Nanobody design against NAD-dependent DNA ligase

The target is NAD-dependent DNA ligase, possibly a single domain of it: MDIKELINRRRRQIVLHSYLYYQLNTNIISDHTYDAWCKELAELQQKHPEESGAVEYLCKEFKDFDGSTGFHLGDADHSSHDKAMRLLRYHEKRRGS

The starting nanobody, numbered sequentially like the target, is: DVQLVESGGGLVQPGGSLRLSCAYSGSISSIDVMDWYRQAPGKERELVAGINILTPFTADSTNYADSVKGRFTISRDSAKNTVYLQMNSLKPEDTAVYYCNANDYGLIRIYNYWGQGTQVTVSS

This is the structural model for those sequences.
């Protein structure tokens, strides 16, 4: 996976799990995993500004992302609720089987 | 499918060191995060250390439980598809079965894979 693809994946993961945590009061991943993703993304964007600027997903919202907080990011994607509910349904089916 | 092969457990004296290894193979291109967990008798399984493995850089994103910070180090060798847990200054409280855990945190579906566990015993 190249740098641009990884930045895109981490932005989407952080937004989705911020929505789950802050809006739905649910967490599927550990706090340690979430925090590590935030730190990784901040470092990737700092070290690779051209690749980071080329990632269209929420580019304005992530422009000054420093990795310290994601609490406002969950509201940035209007499709987060549908994505979160889909993920929760799959996750609950695996647990409830 | 993802297969995990763990090694490196054993019996060690307090203050000693061990290195655990977890080789991962199969459909590994989407594995995001590798974690080490441990479970002592009568206790819940707890996260020990984690590492992001999709990053193309040597400065891996790592995290640790407070109880092991400064003593344990998680690392990887991407050429060998192997994650390590270097455990130094071992204490009797570190006695547990240690599990490797591979995770694909997909945006639609999440997959988790577990190793069989390896026993670490720290006793005088």
């Amino acid at each position: 996976m190249d740098i641009k693809e990884l930045i895109n994946r981490r932005r989407r993961q952080i937004v989705l799990h911020s929505y789950l945590y802050y809006q739905l009061n649910t967490n599927i991943i550990s706090d340690h995993t979430y925090d590590a993703w935030c730190k990784e993304l901040a470092e990737l964007q700092q070290k690779h500004p051209e690749e980071s600027g080329a990632v269209e997903y929420l580019c304005k919202e992530f422009k000054d992302f420093d990795g310290s907080t994601g609490f406002h990011l969950g509201d940035a994607d209007h499709s987060s609720h549908d994505k979160a509910m889909r993920l929760l349904r799959y996750h609950e089916k695996r647990r409830g089987s | 499918d993802v297969q995990l092969v763990e090694s490196g457990g054993g019996l060690v004296q307090p203050g000693g060191s061990l290195r655990l290894s977890c080789a991962y193979s199969g459909s590994i291109s989407s594995i995001d995060v590798m974690d080490w967990y441990r479970q002592a008798p009568g206790k819940e399984r707890e996260l020990v250390a984690g590492i992001n493995i999709l990053t193309p850089f040597t400065a891996d994103s790592t995290n640790y439980a407070d109880s092991v910070k400064g003593r344990f180090t998680i690392s990887r060798d991407s050429a060998k598809n192997t994650v390590y847990l270097q455990m130094n200054s071992l204490k009797p409280e570190d006695t547990a079965v240690y599990y490797c855990n591979a995770n694909d945190y997909g945006l639609i579906r999440i997959y988790n894979y577990w190793g069989q566990g390896t026993q670490v015993t720290v006793s005088s």

Every structure and outcome here is a computer prediction of the interface, and none is a laboratory measurement.

Q: The binder's Thr55, in CDR2, only grazes the target's Leu6, Glu40 and Leu44. Is Thr55Ile predicted to help or hurt binding?

A: It hurts badly, and the starting design remains the parent. The variant has no reliable pose. Such light contacts hardly explain the loss, though the loop may need a small or polar residue here.

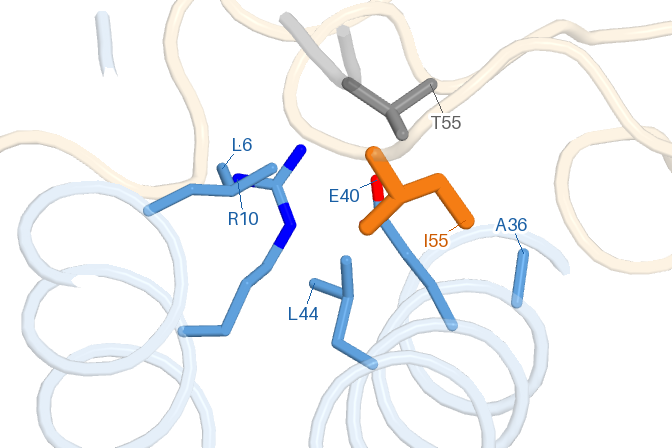
Thr55Ile, overlaid on the parent's pose near the target's Leu6, Glu40 and Leu44, with the old side chain gray, the new one orange and target residues blue. Here and below, any dashes link polar atoms that lie close in one sampled model; some don't hold up in repeat predictions, and the text doesn't count them.

Q: The binder's Asn52, also in CDR2, hydrogen-bonds to the target's Glu40 and rests against it. How does Asn52Ala affect predicted binding?

A: Very negatively, so the parent stays. The variant cannot be placed with confidence. Alanine lacks the amide, and probably takes away a polar anchor for the loop.

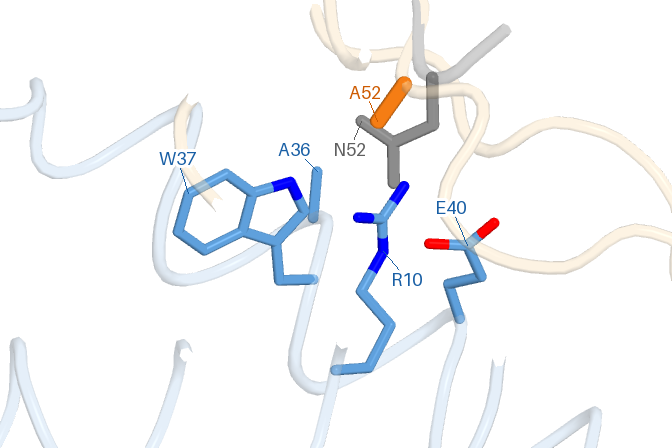
Asn52Ala, overlaid on the parent's pose near the target's Ala36, Trp37 and Glu40.

Q: In the binder's CDR3, Tyr105 lies against the target's Ile29, Thr33 and Trp37, with a backbone hydrogen bond to Gln13. The binder's Ile110 touches the target's Ile28 and Leu87, with a backbone hydrogen bond to Arg94. How do Tyr105Gln and Ile110Gln together alter predicted recognition?

A: It worsens sharply, and both are dropped. No dependable pose emerges. Polar glutamines likely suit these largely hydrophobic surfaces poorly, though either substitution could be responsible.

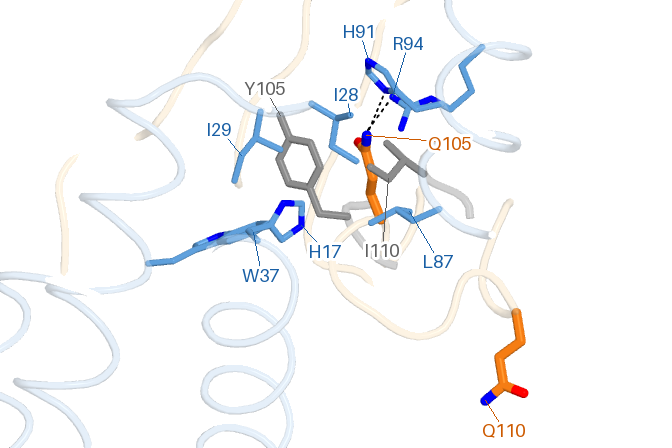
Tyr105Gln and Ile110Gln near the target's Ile28, Ile29, Trp37 and Leu87.

Q: In the binder's CDR2, Leu54 contacts the target's Met1 and Arg9, and Phe57 contacts its Ile3, Leu44 and His48. With Leu54Trp and Phe57His, is the variant predicted to be at least as good as the parent?

A: No, it falls far short and is set aside. Its placement is uncertain. Tryptophan may crowd the loop, and histidine offers a less oily ring than phenylalanine, but this round cannot separate the effects.

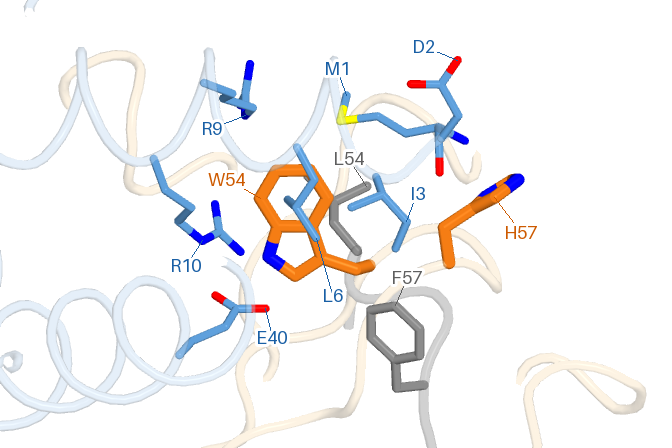
Leu54Trp and Phe57His, overlaid on the parent's pose near the target's Met1, Ile3, Leu6 and Arg9.

Q: In the binder's CDR1, Asp32 forms salt bridges with the target's Arg9 and Arg10 and a hydrogen bond to Gln13, while neighbouring Val33 leans on the target's Trp37. Do Asp32Thr and Val33Leu help or hurt modelled binding?

A: They hurt greatly, and neither is kept. The complex has no trustworthy arrangement. Losing the negative charge that faces the arginines is a plausible cause, although the larger leucine may contribute.

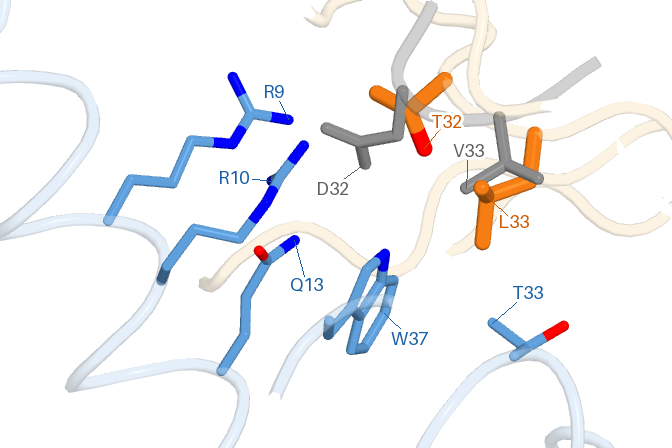
Asp32Thr and Val33Leu near the target's Arg9, Arg10, Gln13 and Trp37.

Q: How is predicted binding affected by Asn52Ser with Tyr105Met, which replace the binder's amide at the target's Glu40 and its ring at Ile29, Thr33 and Trp37?

A: It suffers heavily, and the parent is unchanged. The pose is unresolved. Serine has a shorter reach than asparagine and methionine lacks a flat aromatic face, so either could loosen the fit.

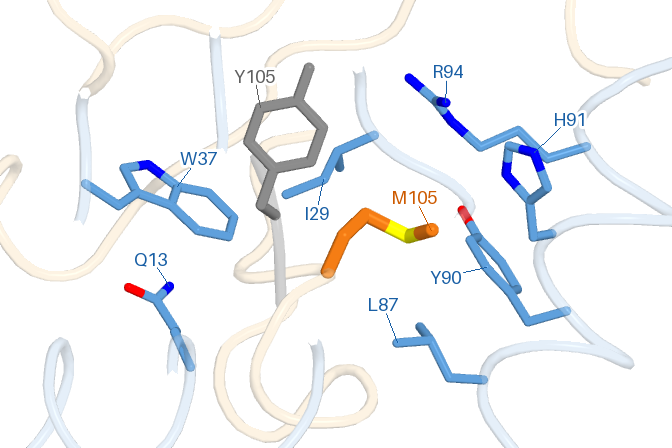
Tyr105Met near the target's Gln13, Ile29 and Trp37.

Q: The binder's Asn52 bonds to the target's Glu40, and its Thr55 brushes Leu6, Glu40 and Leu44. How do Asn52Tyr and Thr55Lys alter modelled recognition?

A: It becomes much worse, and the pair is discarded. No convincing pose is found. Lysine could in principle pair with the target's Glu40, but both new side chains are much larger and may not fit this loop.

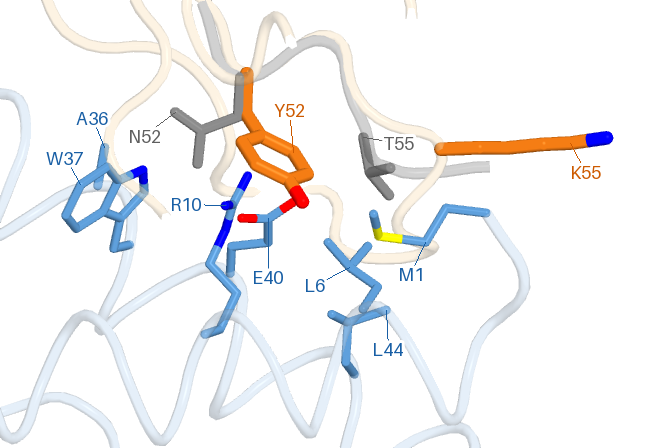
Asn52Tyr and Thr55Lys, overlaid on the parent's pose near the target's Trp37, Glu40 and Leu44.

Q: Leu54Pro replaces the binder's leucine that meets the target's Met1 and Arg9. Is this variant expected to match or beat the parent?

A: No, it misses by a wide margin and is dropped. It has no credible position on the target. Proline restricts the backbone and cannot reach as far as leucine, so it may disturb both loop shape and packing.

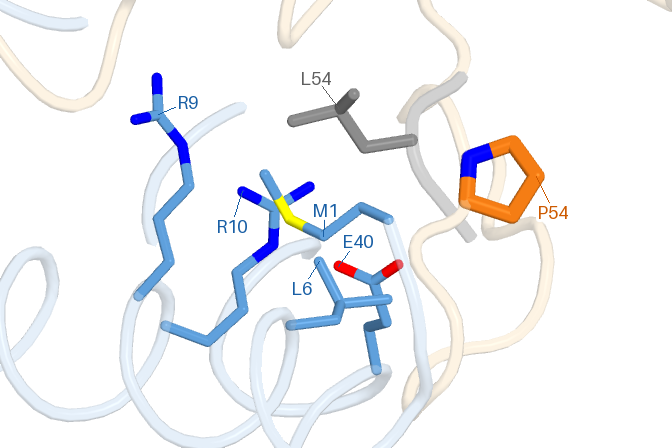
Leu54Pro, overlaid on the parent's pose near the target's Met1, Leu6 and Arg9.

Q: The binder's Thr55 sits at the edge of contact with the target's Leu6, Glu40 and Leu44. Does Thr55Met help or hurt predicted binding?

A: It hurts severely, so threonine stays. The variant's pose is unreliable. Flexible methionine fares poorly, as branched isoleucine does, which suggests that the position needs threonine's small size or its hydroxyl.

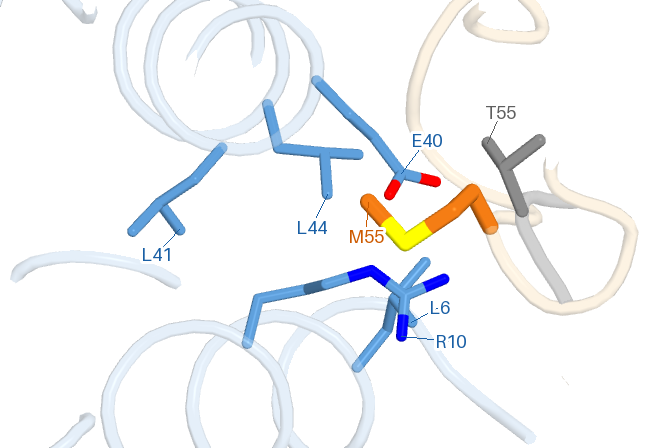
Thr55Met, overlaid on the parent's pose near the target's Leu6, Glu40 and Leu44.

Q: The binder's Asn52 hydrogen-bonds to the target's Glu40, and its Arg109, in CDR3, lies against the target's Tyr90. How do Asn52Leu and Arg109Glu affect computed binding?

A: Negatively, and neither is carried forward. There is no firm pose to inspect. Leucine resembles asparagine in shape but has no polar side-chain groups, which could explain the decline; the effect of the charge reversal alone is unknown.

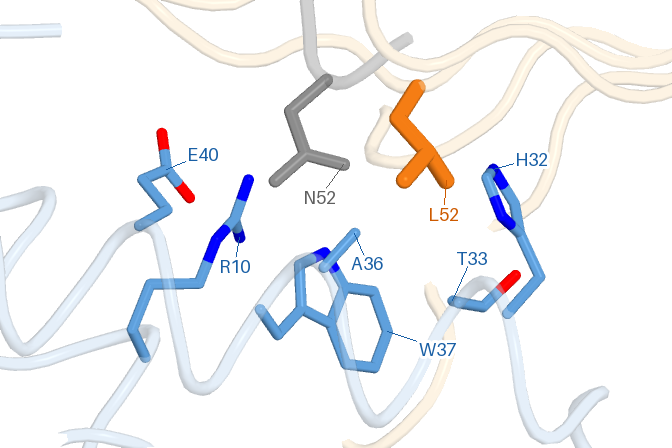
Asn52Leu near the target's Thr33, Ala36, Trp37 and Glu40.

Q: In the binder's CDR3, Tyr105 covers the target's Ile29, Thr33 and Trp37, and Leu107 lies along its Arg12 and Gln13. How do Tyr105Glu and Leu107Thr alter predicted recognition?

A: It deteriorates greatly, and the parent stands. The model cannot settle on a pose. Burying a charge against a hydrophobic patch is probably costly, and threonine offers less packing surface than leucine, but neither is tested alone.

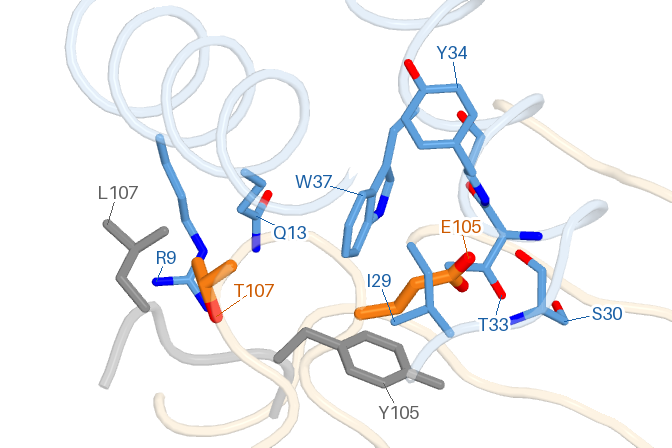
Tyr105Glu and Leu107Thr, overlaid on the parent's pose near the target's Gln13, Ile29, Thr33 and Trp37.

Q: The binder's Arg109 rests on the target's Tyr90. Is the Arg109Leu variant predicted to be at least as good as the parent?

A: Yes, it surpasses it by far and becomes the new parent. The binder's Leu109 still lies against the target's Tyr90. Elsewhere, the binder's Ser30 gains a backbone hydrogen bond to the target's Arg9, its Asp32 comes to touch Trp37, and its Leu54 loses contact with Arg9. Leucine probably suits the aromatic ring while removing a positive charge near the target's Arg94. The distant changes suggest that the whole binder settles differently.

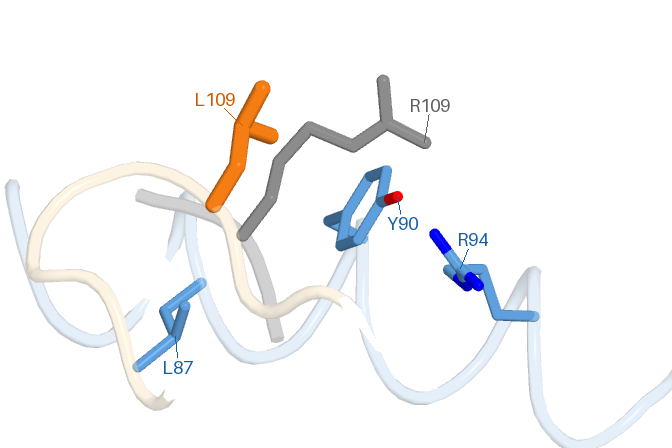
Arg109Leu near the target's Leu87, Tyr90 and Arg94.

Q: The binder's Ser30, in CDR1, makes a backbone hydrogen bond to the target's Arg9, and its Asn112, in CDR3, just skims the target's Arg94. Do Ser30Arg and Asn112Tyr help or hurt predicted binding?

A: They help, and both join Leu109 in the new parent. The binder's Arg30 keeps the backbone bond and packs against the target's Arg9, at the price of bringing like charges close. The binder's Tyr112 hydrogen-bonds to the target's His91 and spreads over His91, Glu92 and Lys93. The ring's wider reach is a plausible source of the gain, but credit belongs to the pair.

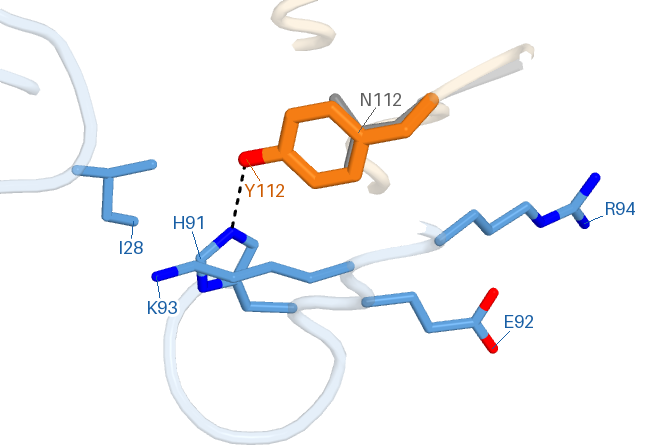
Asn112Tyr near the target's His91, Glu92, Lys93 and Arg94.

Q: In the current parent, the binder's Asn52 hydrogen-bonds to the target's Thr33 and touches Thr33 and Ala36. How does Asn52Thr affect modelled binding?

A: Very negatively, so asparagine is retained. Threonine makes the same local contacts, which therefore do not explain the drop. Farther off, the binder's Arg30 and Asp32 lose their hydrogen bonds to the target's Arg9 and Gln13, respectively. The binder's Phe57 trades the target's Leu44 for Ile3, and its Thr55 meets Leu6. Asparagine may help position the loops in a way that the replacements tried cannot.

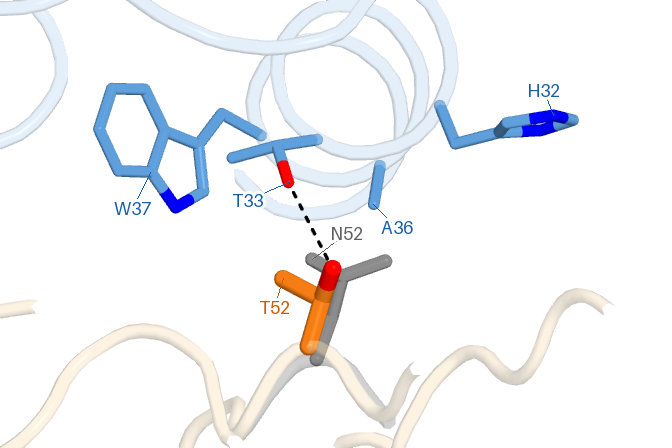
Asn52Thr near the target's His32, Thr33, Ala36 and Trp37.

Q: The binder's Phe57 now lies against the target's Glu43, Leu44 and Lys47, and its Leu107 against Arg12 and Gln13. How do Phe57His and Leu107Phe alter predicted recognition?

A: It is essentially unchanged, and the parent is kept. The binder's His57 only brushes the target's Glu43 and Lys47, while its Phe107 rests on Arg9 and Arg12. Both positions may be tolerant, or a gain at one may offset a loss at the other.

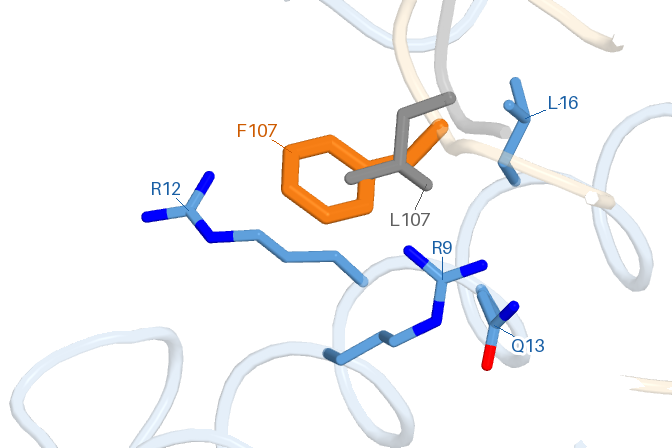
Leu107Phe near the target's Arg9, Arg12, Gln13 and Leu16.

Q: The binder's Leu54 now packs against the target's Glu40. Is the Leu54Ile variant expected to do at least as well as the parent?

A: No, it falls short, and leucine stays. The binder's Ile54 makes only glancing contact with the target's Arg10 and Glu40. Since the proline and tryptophan variants also fare poorly, leucine's particular shape seems to matter more than hydrophobicity alone.

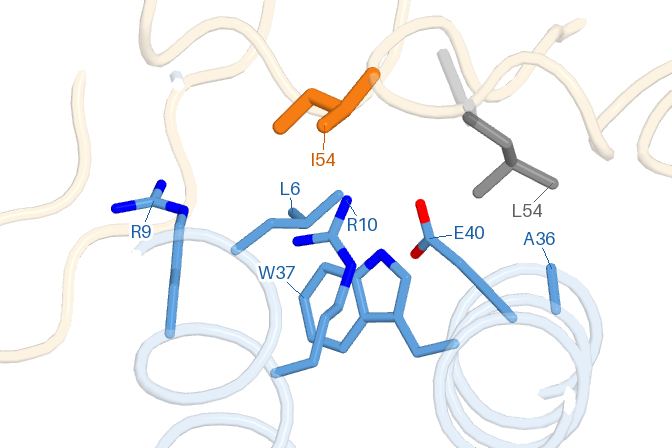
Leu54Ile near the target's Arg10, Trp37 and Glu40.

The best design overall carries Ser30Arg, Arg109Leu and Asn112Tyr. It is predicted to be far better than the start, with moderate confidence in its interface. Its sequence is: DVQLVESGGGLVQPGGSLRLSCAYSGSISRIDVMDWYRQAPGKERELVAGINILTPFTADSTNYADSVKGRFTISRDSAKNTVYLQMNSLKPEDTAVYYCNANDYGLILIYYYWGQGTQVTVSS

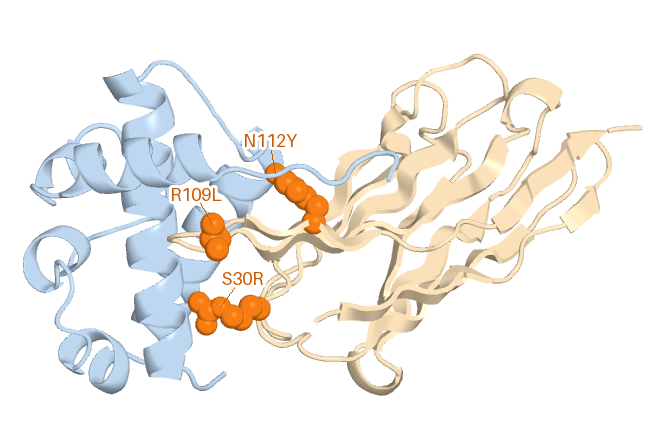
The whole final complex, with the target pale blue, the binder pale orange and the side chains that differ from the start as orange spheres.

At the target's Arg9 and Arg10, the predictions favor acidic partners: the binder's Asp32 pairs with both, and its Asp104 with Arg9. The binder's Arg30 is accommodated nearby, though its own benefit is unproven.

In CDR3 they favor hydrophobic and aromatic side chains. The binder's Tyr105 covers the target's Ile28, Ile29 and Trp37, its Ile110 meets Ile28, Leu87 and His91, and its Tyr112 reaches His91 through Lys93. The clearest gain comes from uncharged Leu109 against the target's Tyr90.

Along the target's helix from Thr33 to Lys47, they favor keeping the binder's CDR2 as it is: the amide of Asn52 at Thr33, with Leu54 and small, polar Thr55 at Glu40. Binder positions 57 and 107 show some latitude when changed together in the improved design.

The predictions argue against replacing the binder's Asn52, reshaping Leu54 or enlarging Thr55. On weaker evidence from paired substitutions, they also argue against removing the charge of its Asp32, losing the ring of Tyr105, or making position 110 polar.